Design review of a nanobody against a Cyanophyceae TPR repeat-containing protein

Target, a TPR repeat-containing protein from Cyanophyceae (possibly one domain of it): MKYQTISEMENLIAAFNNCTLPRCKWHHVAHLTVALWYLSQYKEQEAISRLRQGIQQYNAAMGIKTTKDGGYHETMTLFWIQIVHHYLLAAVARNSLLEFANGLIQTYGDKNLPLKYYSRDLLMSWEARSNWIEPDLKPLDI

Starting nanobody, numbered sequentially along the chain: QVQLVESGGGLVQAEGSLRLSCLVSGDSFDYNSMGWYRQAPGKQREFVARILLFDLTDYADSVRGRFTISKDNSKKTLYLQMGSLQPEDTAVYYCRLGANGDYWGQGTQVTVSS

All structures and binding effects described here were predicted by computation, and none was measured in an experiment.

Mutant 1. R50G, in the binder's CDR2, was a poorer predicted binder than the starting nanobody, which remained the working design. The arginine had formed a salt bridge with target E10 and rested against target W37, both in helices. With glycine, which has no side chain to do either, the binder could not be placed reliably on the target.

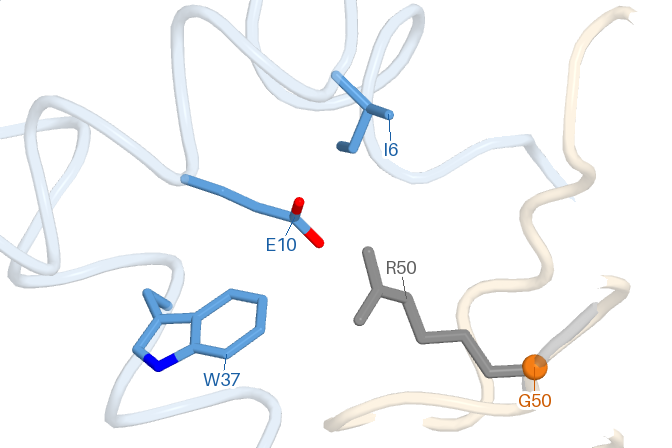
R50G laid onto the earlier design's pose, with the old side chain in gray, the new residue in orange and target I6, E10 and W37 in blue. In every panel, a dashed line is a polar contact in that particular model; the discussion ignores those that don't recur across predictions.

Mutant 2. D55E+A99I, in CDR2 and CDR3, performed about like the working design in silico and was not kept. D55 had only grazed target R94 and N95, whereas E55 lay against target A93 and made a backbone hydrogen bond with R94. I99 met target Q41 and Y42, as alanine had. Binder N32 gained a hydrogen bond to the Q41 backbone, but binder Y31, S33 and L52 each lost a contact, so gains and losses may have cancelled.

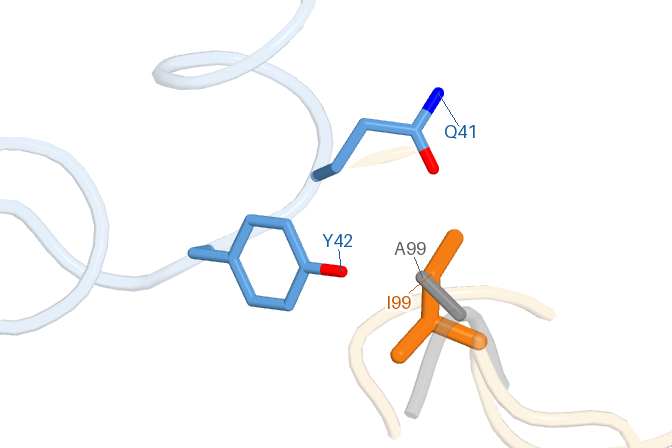
A99I beside target Q41 and Y42.

Mutant 3. L52A, in CDR2, left predicted binding essentially unchanged and was set aside. Leucine had sat against target S40 and L97, while alanine merely brushed S40 and Q41. Binder T57 lost its backbone hydrogen bond with L97, but binder D58 gained a bond to that backbone and a contact with target S96, which may have compensated.

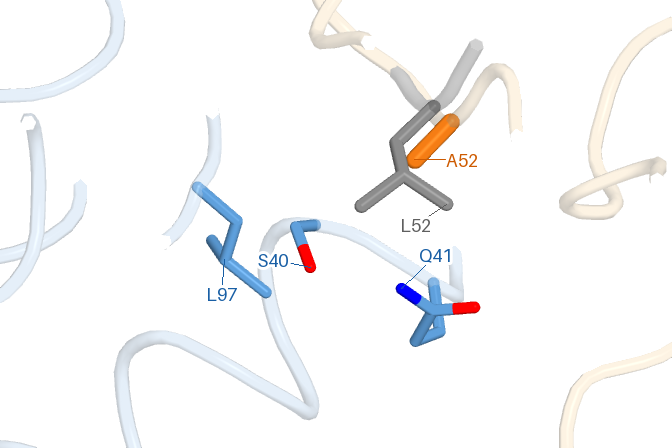
L52A with target S40, Q41 and L97.

Mutant 4. The calculation favored S33A, in CDR1, and this became the working design. Serine had hydrogen-bonded to target Q41, which alanine hardly reached, so the contacts do not explain the gain. Possibly that bond had not repaid the cost of stripping water from the hydroxyl.

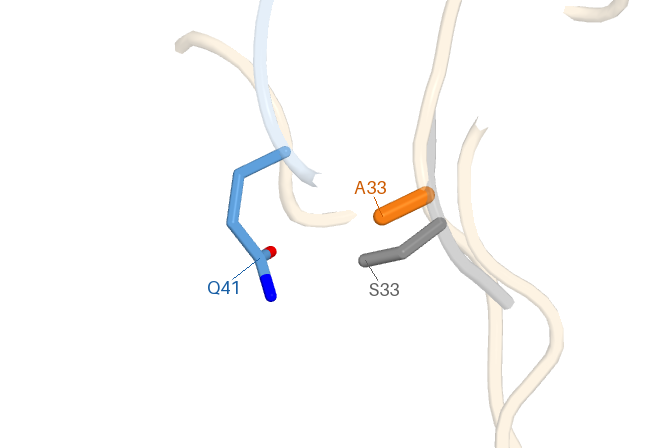
S33A next to target Q41.

Mutant 5. N100P, in CDR3, was neither favored nor disfavored by the calculation and was not adopted. Asparagine had only skimmed the target's Y42 and R50, and proline made no consistent contact, suggesting that little depended on this side chain.

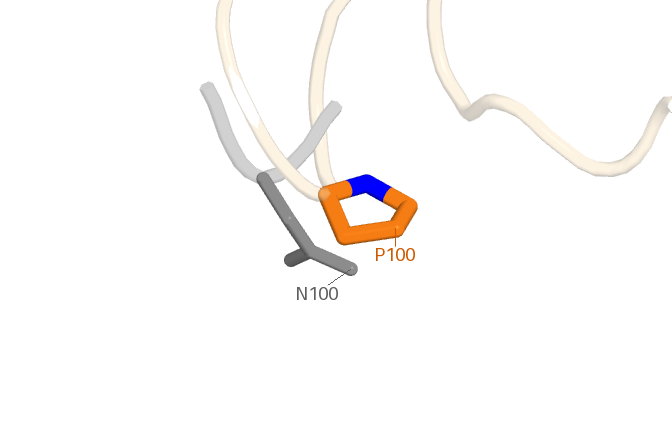
N100P, with the old binder laid onto the new pose and no target residue near enough to draw.

Mutant 6. L52N, in CDR2, underperformed badly in silico, so leucine stayed. Its contacts with target S40 and L97 gave way to a complex with no dependable arrangement. Since alanine had been tolerated here, lost bulk seems a less likely cause than a polar amide placed beside the hydrophobic L97.

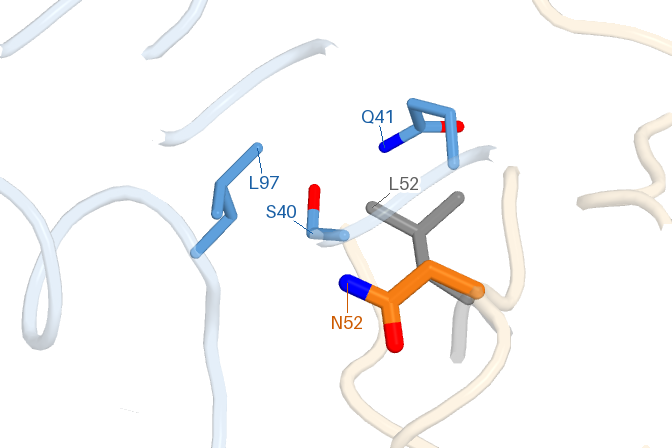
L52N with target S40, Q41 and L97.

Mutant 7. D58V, in CDR2, was a much poorer predicted binder and was dropped. Aspartate had lain against target I6, close to the like charge of target E10. Valine removed that charge and touched both I6 and target L97, so the contacts do not account for the loss. One possibility is that the carboxylate helped hold the binder's R50 in position.

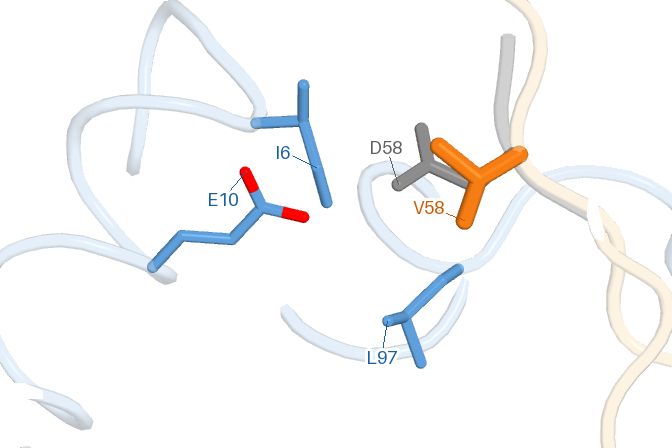
D58V among target I6, E10 and L97.

Mutant 8. R50F, in CDR2, was strongly disfavored by the calculation and went no further. The salt bridge to target E10 was lost, and no trustworthy binding arrangement emerged. A large aromatic ring apparently could not stand in for a charged group facing this glutamate.

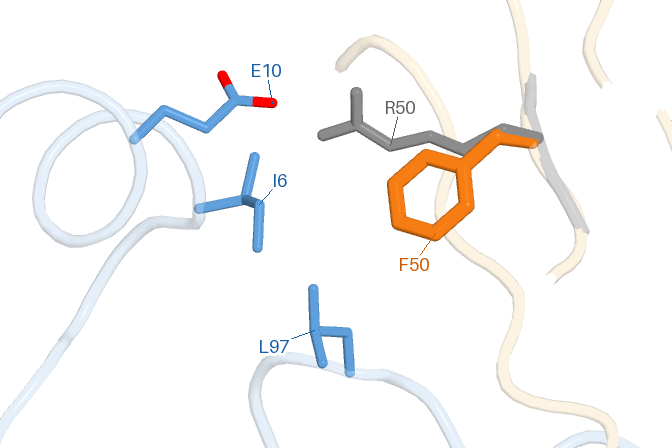
R50F laid onto the earlier design's pose, with target I6, E10 and L97.

Mutant 9. L53A, in CDR2, underperformed by a wide margin in silico and was discarded. Alanine kept the backbone hydrogen bond and contact with target S40, but lacked leucine's reach to target Q41 and Y42. Binder Y31 also left target K43, while binder N32 gained a hydrogen bond to the Y42 backbone. Leucine's coverage of this helix end therefore seemed to matter beyond the backbone bond.

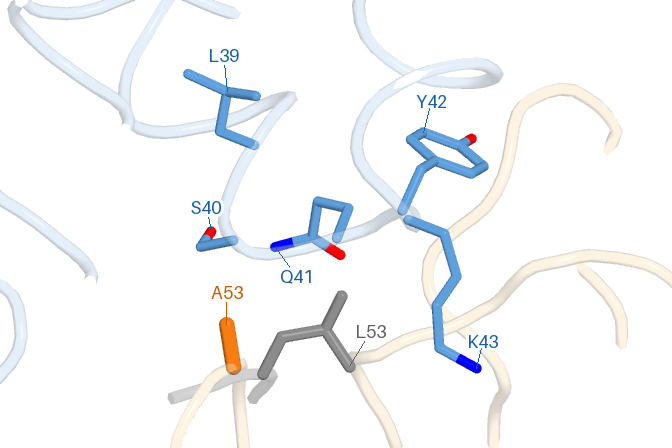
L53A against target L39, S40, Q41, Y42 and K43.

Mutant 10. Y31Q, in CDR1, was a better predicted binder and joined S33A in the working design. Both tyrosine and glutamine leaned on K43 in a target loop, so the contacts offer no clear reason. A smaller, flexible polar side chain may simply suit the lysine's surroundings better than a ring.

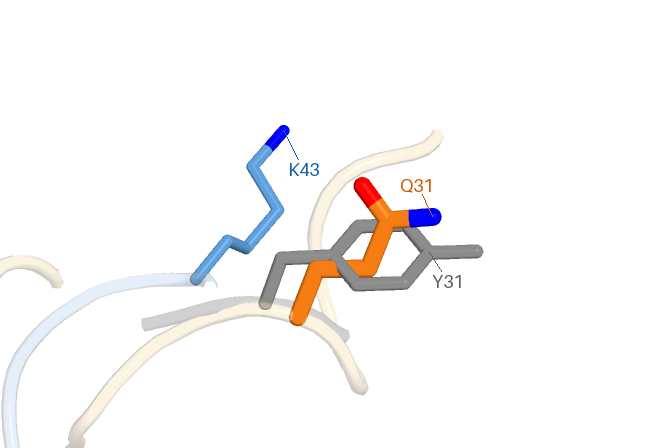
Y31Q beside target K43.

Mutant 11. T57I+G98V, in CDR2 and CDR3, outperformed the working design in silico, and both replacements were carried forward. I57 kept the backbone-to-backbone hydrogen bond with target N95, but lost the one with target L97 and threonine's side-chain bond to N95. V98 settled against target Y42, where glycine had made no lasting contact. Elsewhere, binder R50 gained contact with target W37, binder D58 met L97, and the backbone of binder N100 bonded to the target's R50. N100 gave up a hydrogen bond to Y42, and binder A99 left target Q41 and Y42. Valine against the aromatic ring is a plausible source of the gain, but neither replacement was tried alone.

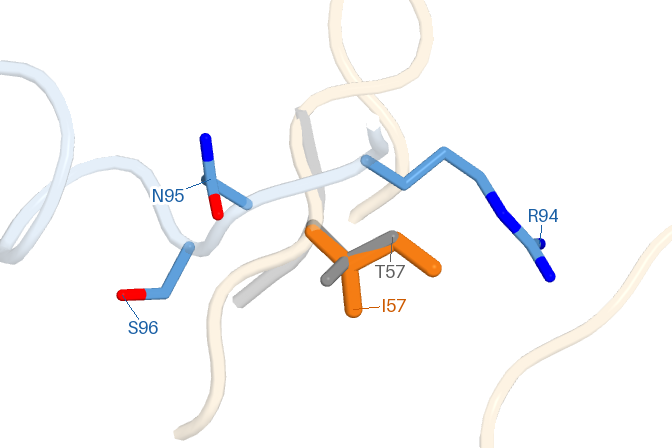
T57I alongside target R94, N95 and S96.

Mutant 12. The calculation disfavored F54W+I57A, both in CDR2, and the working design stood. Tryptophan kept phenylalanine's contacts with target L88 and L89, adding one with target H85 and a hydrogen bond to the backbone of target L39. A57 lost the backbone bond with target N95 and only grazed the stretch from N95 to L97. Loosening there may have outweighed the added contacts, though the two effects could not be separated.

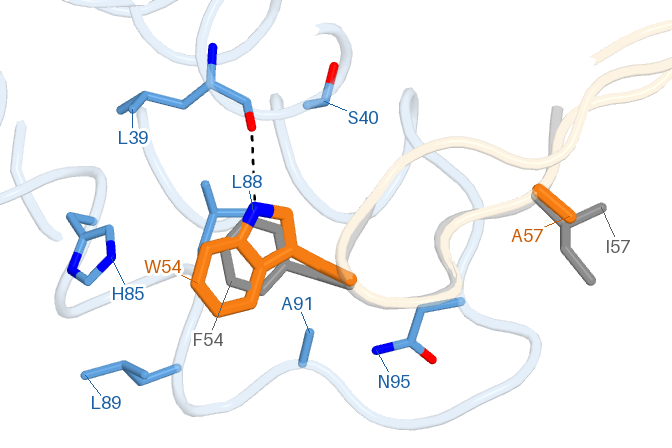
F54W+I57A with target L39, S40, H85, L88, L89, A91 and N95.

Mutant 13. R50K, in CDR2, was a far poorer predicted binder, and arginine was retained. Lysine still formed the salt bridge with target E10 but no longer met target W37, while binder D58 picked up target S96. Charge alone thus appeared insufficient. Arginine's flat guanidinium group probably serves both E10 and W37 in a way that glycine, phenylalanine and lysine could not.

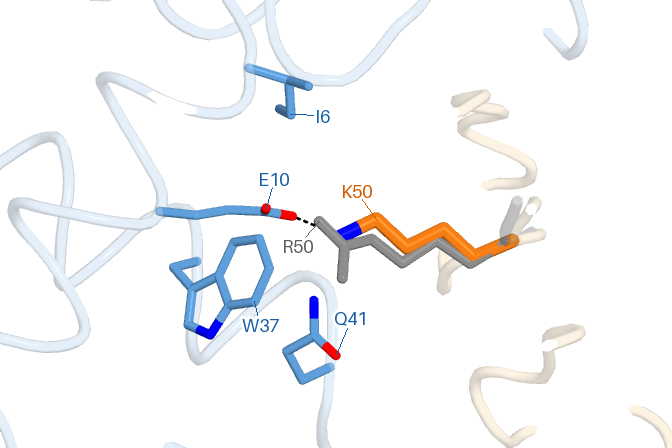
R50K with target I6, E10, W37 and Q41.

Mutant 14. F54K, in CDR2, was heavily disfavored by the calculation and was not kept. Lysine reached the same helical target residues as phenylalanine, L88 and L89. The likely difference was chemical, since leucines suit an aromatic ring but offer nothing to offset a partly buried charge.

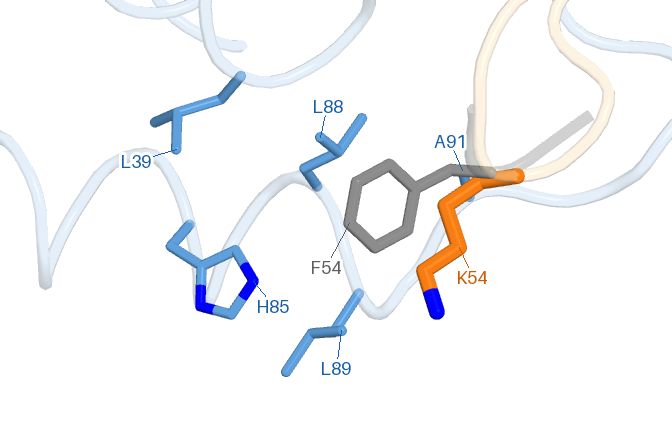
F54K with target L39, H85, L88, L89 and A91.

Mutant 15. N100P, now tried in the CDR3 of the updated working design, again made no clear difference to predicted binding and was left out. The backbone hydrogen bond to the target's R50 survived, and proline added a contact with target E46. A bond made through the main chain may explain why the side chain mattered so little.

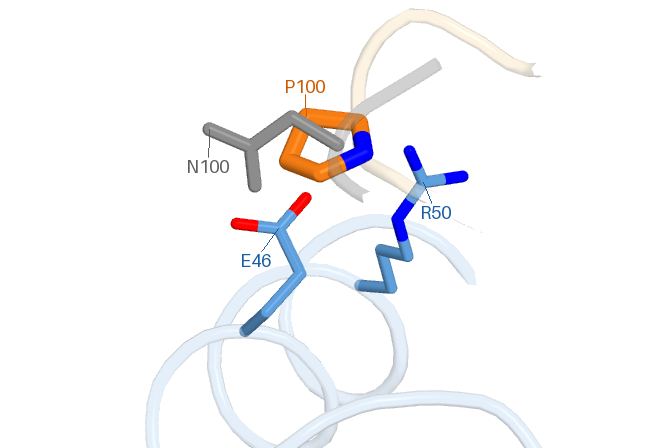
N100P near target E46 and R50.

Mutant 16. D58G, in CDR2, underperformed severely in silico and was rejected. Aspartate had rested on target I6 and L97, and glycine held on to neither. Because valine had made both contacts and also fared much worse, the position probably needed something particular to aspartate, such as its charge or shape.

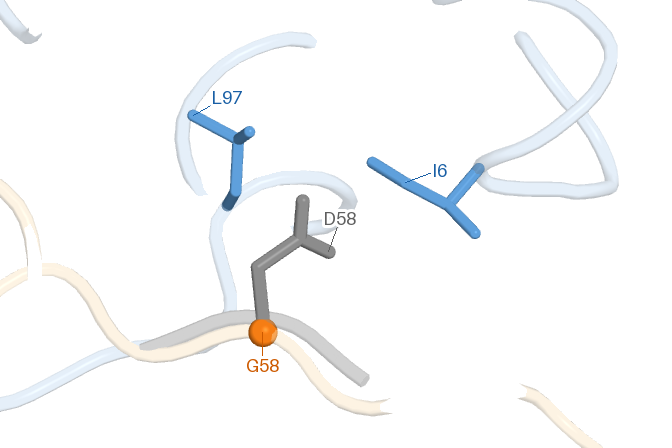
D58G with target I6 and L97.

The best design overall was mutant 11, which carried Y31Q+S33A+T57I+G98V. It was a far better predicted binder than the starting nanobody, and its interface was modelled with confidence.

Final sequence: QVQLVESGGGLVQAEGSLRLSCLVSGDSFDQNAMGWYRQAPGKQREFVARILLFDLIDYADSVRGRFTISKDNSKKTLYLQMGSLQPEDTAVYYCRLVANGDYWGQGTQVTVSS

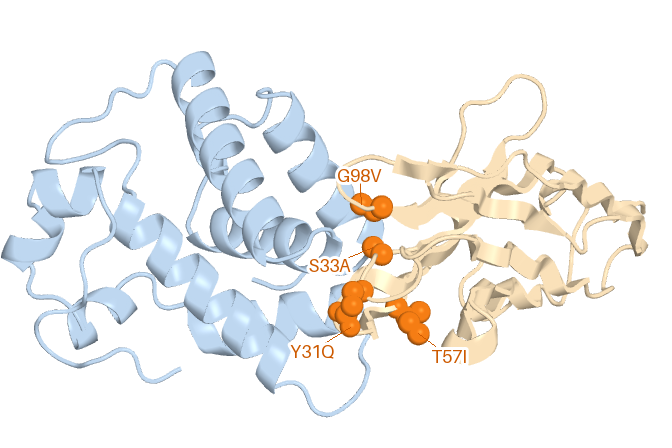
The whole final complex, with the target in pale blue, the binder in pale orange and the side chains that differ from the start as orange spheres.

Against this target, the predictions favored an interface carried mainly by the binder's CDR2. They preferred arginine at position 50, facing target E10 and W37; leucine at 53, covering target S40 to Y42; a hydrophobic ring such as phenylalanine at 54, on target L88 and L89; and aspartate at 58, beside target I6 and L97. Position 52 accepted either of the nonpolar residues leucine and alanine. Binder L56, which lay against target N95, L97 and F100, was never varied. Backbone hydrogen bonds from binder 53 and 57 to target S40 and N95, respectively, completed this core.

The predicted gains came around that core, from glutamine at 31, alanine at 33, and the pairing of isoleucine at 57 with valine at 98, while position 100 took asparagine or proline about equally. The calculations argued against a polar amide at 52, a positive charge at 54, the F54W+I57A combination, shortening L53, exchanging D58 for valine or glycine, and replacing binder R50, even with lysine. Added contacts alone were an unreliable guide to better predicted binding.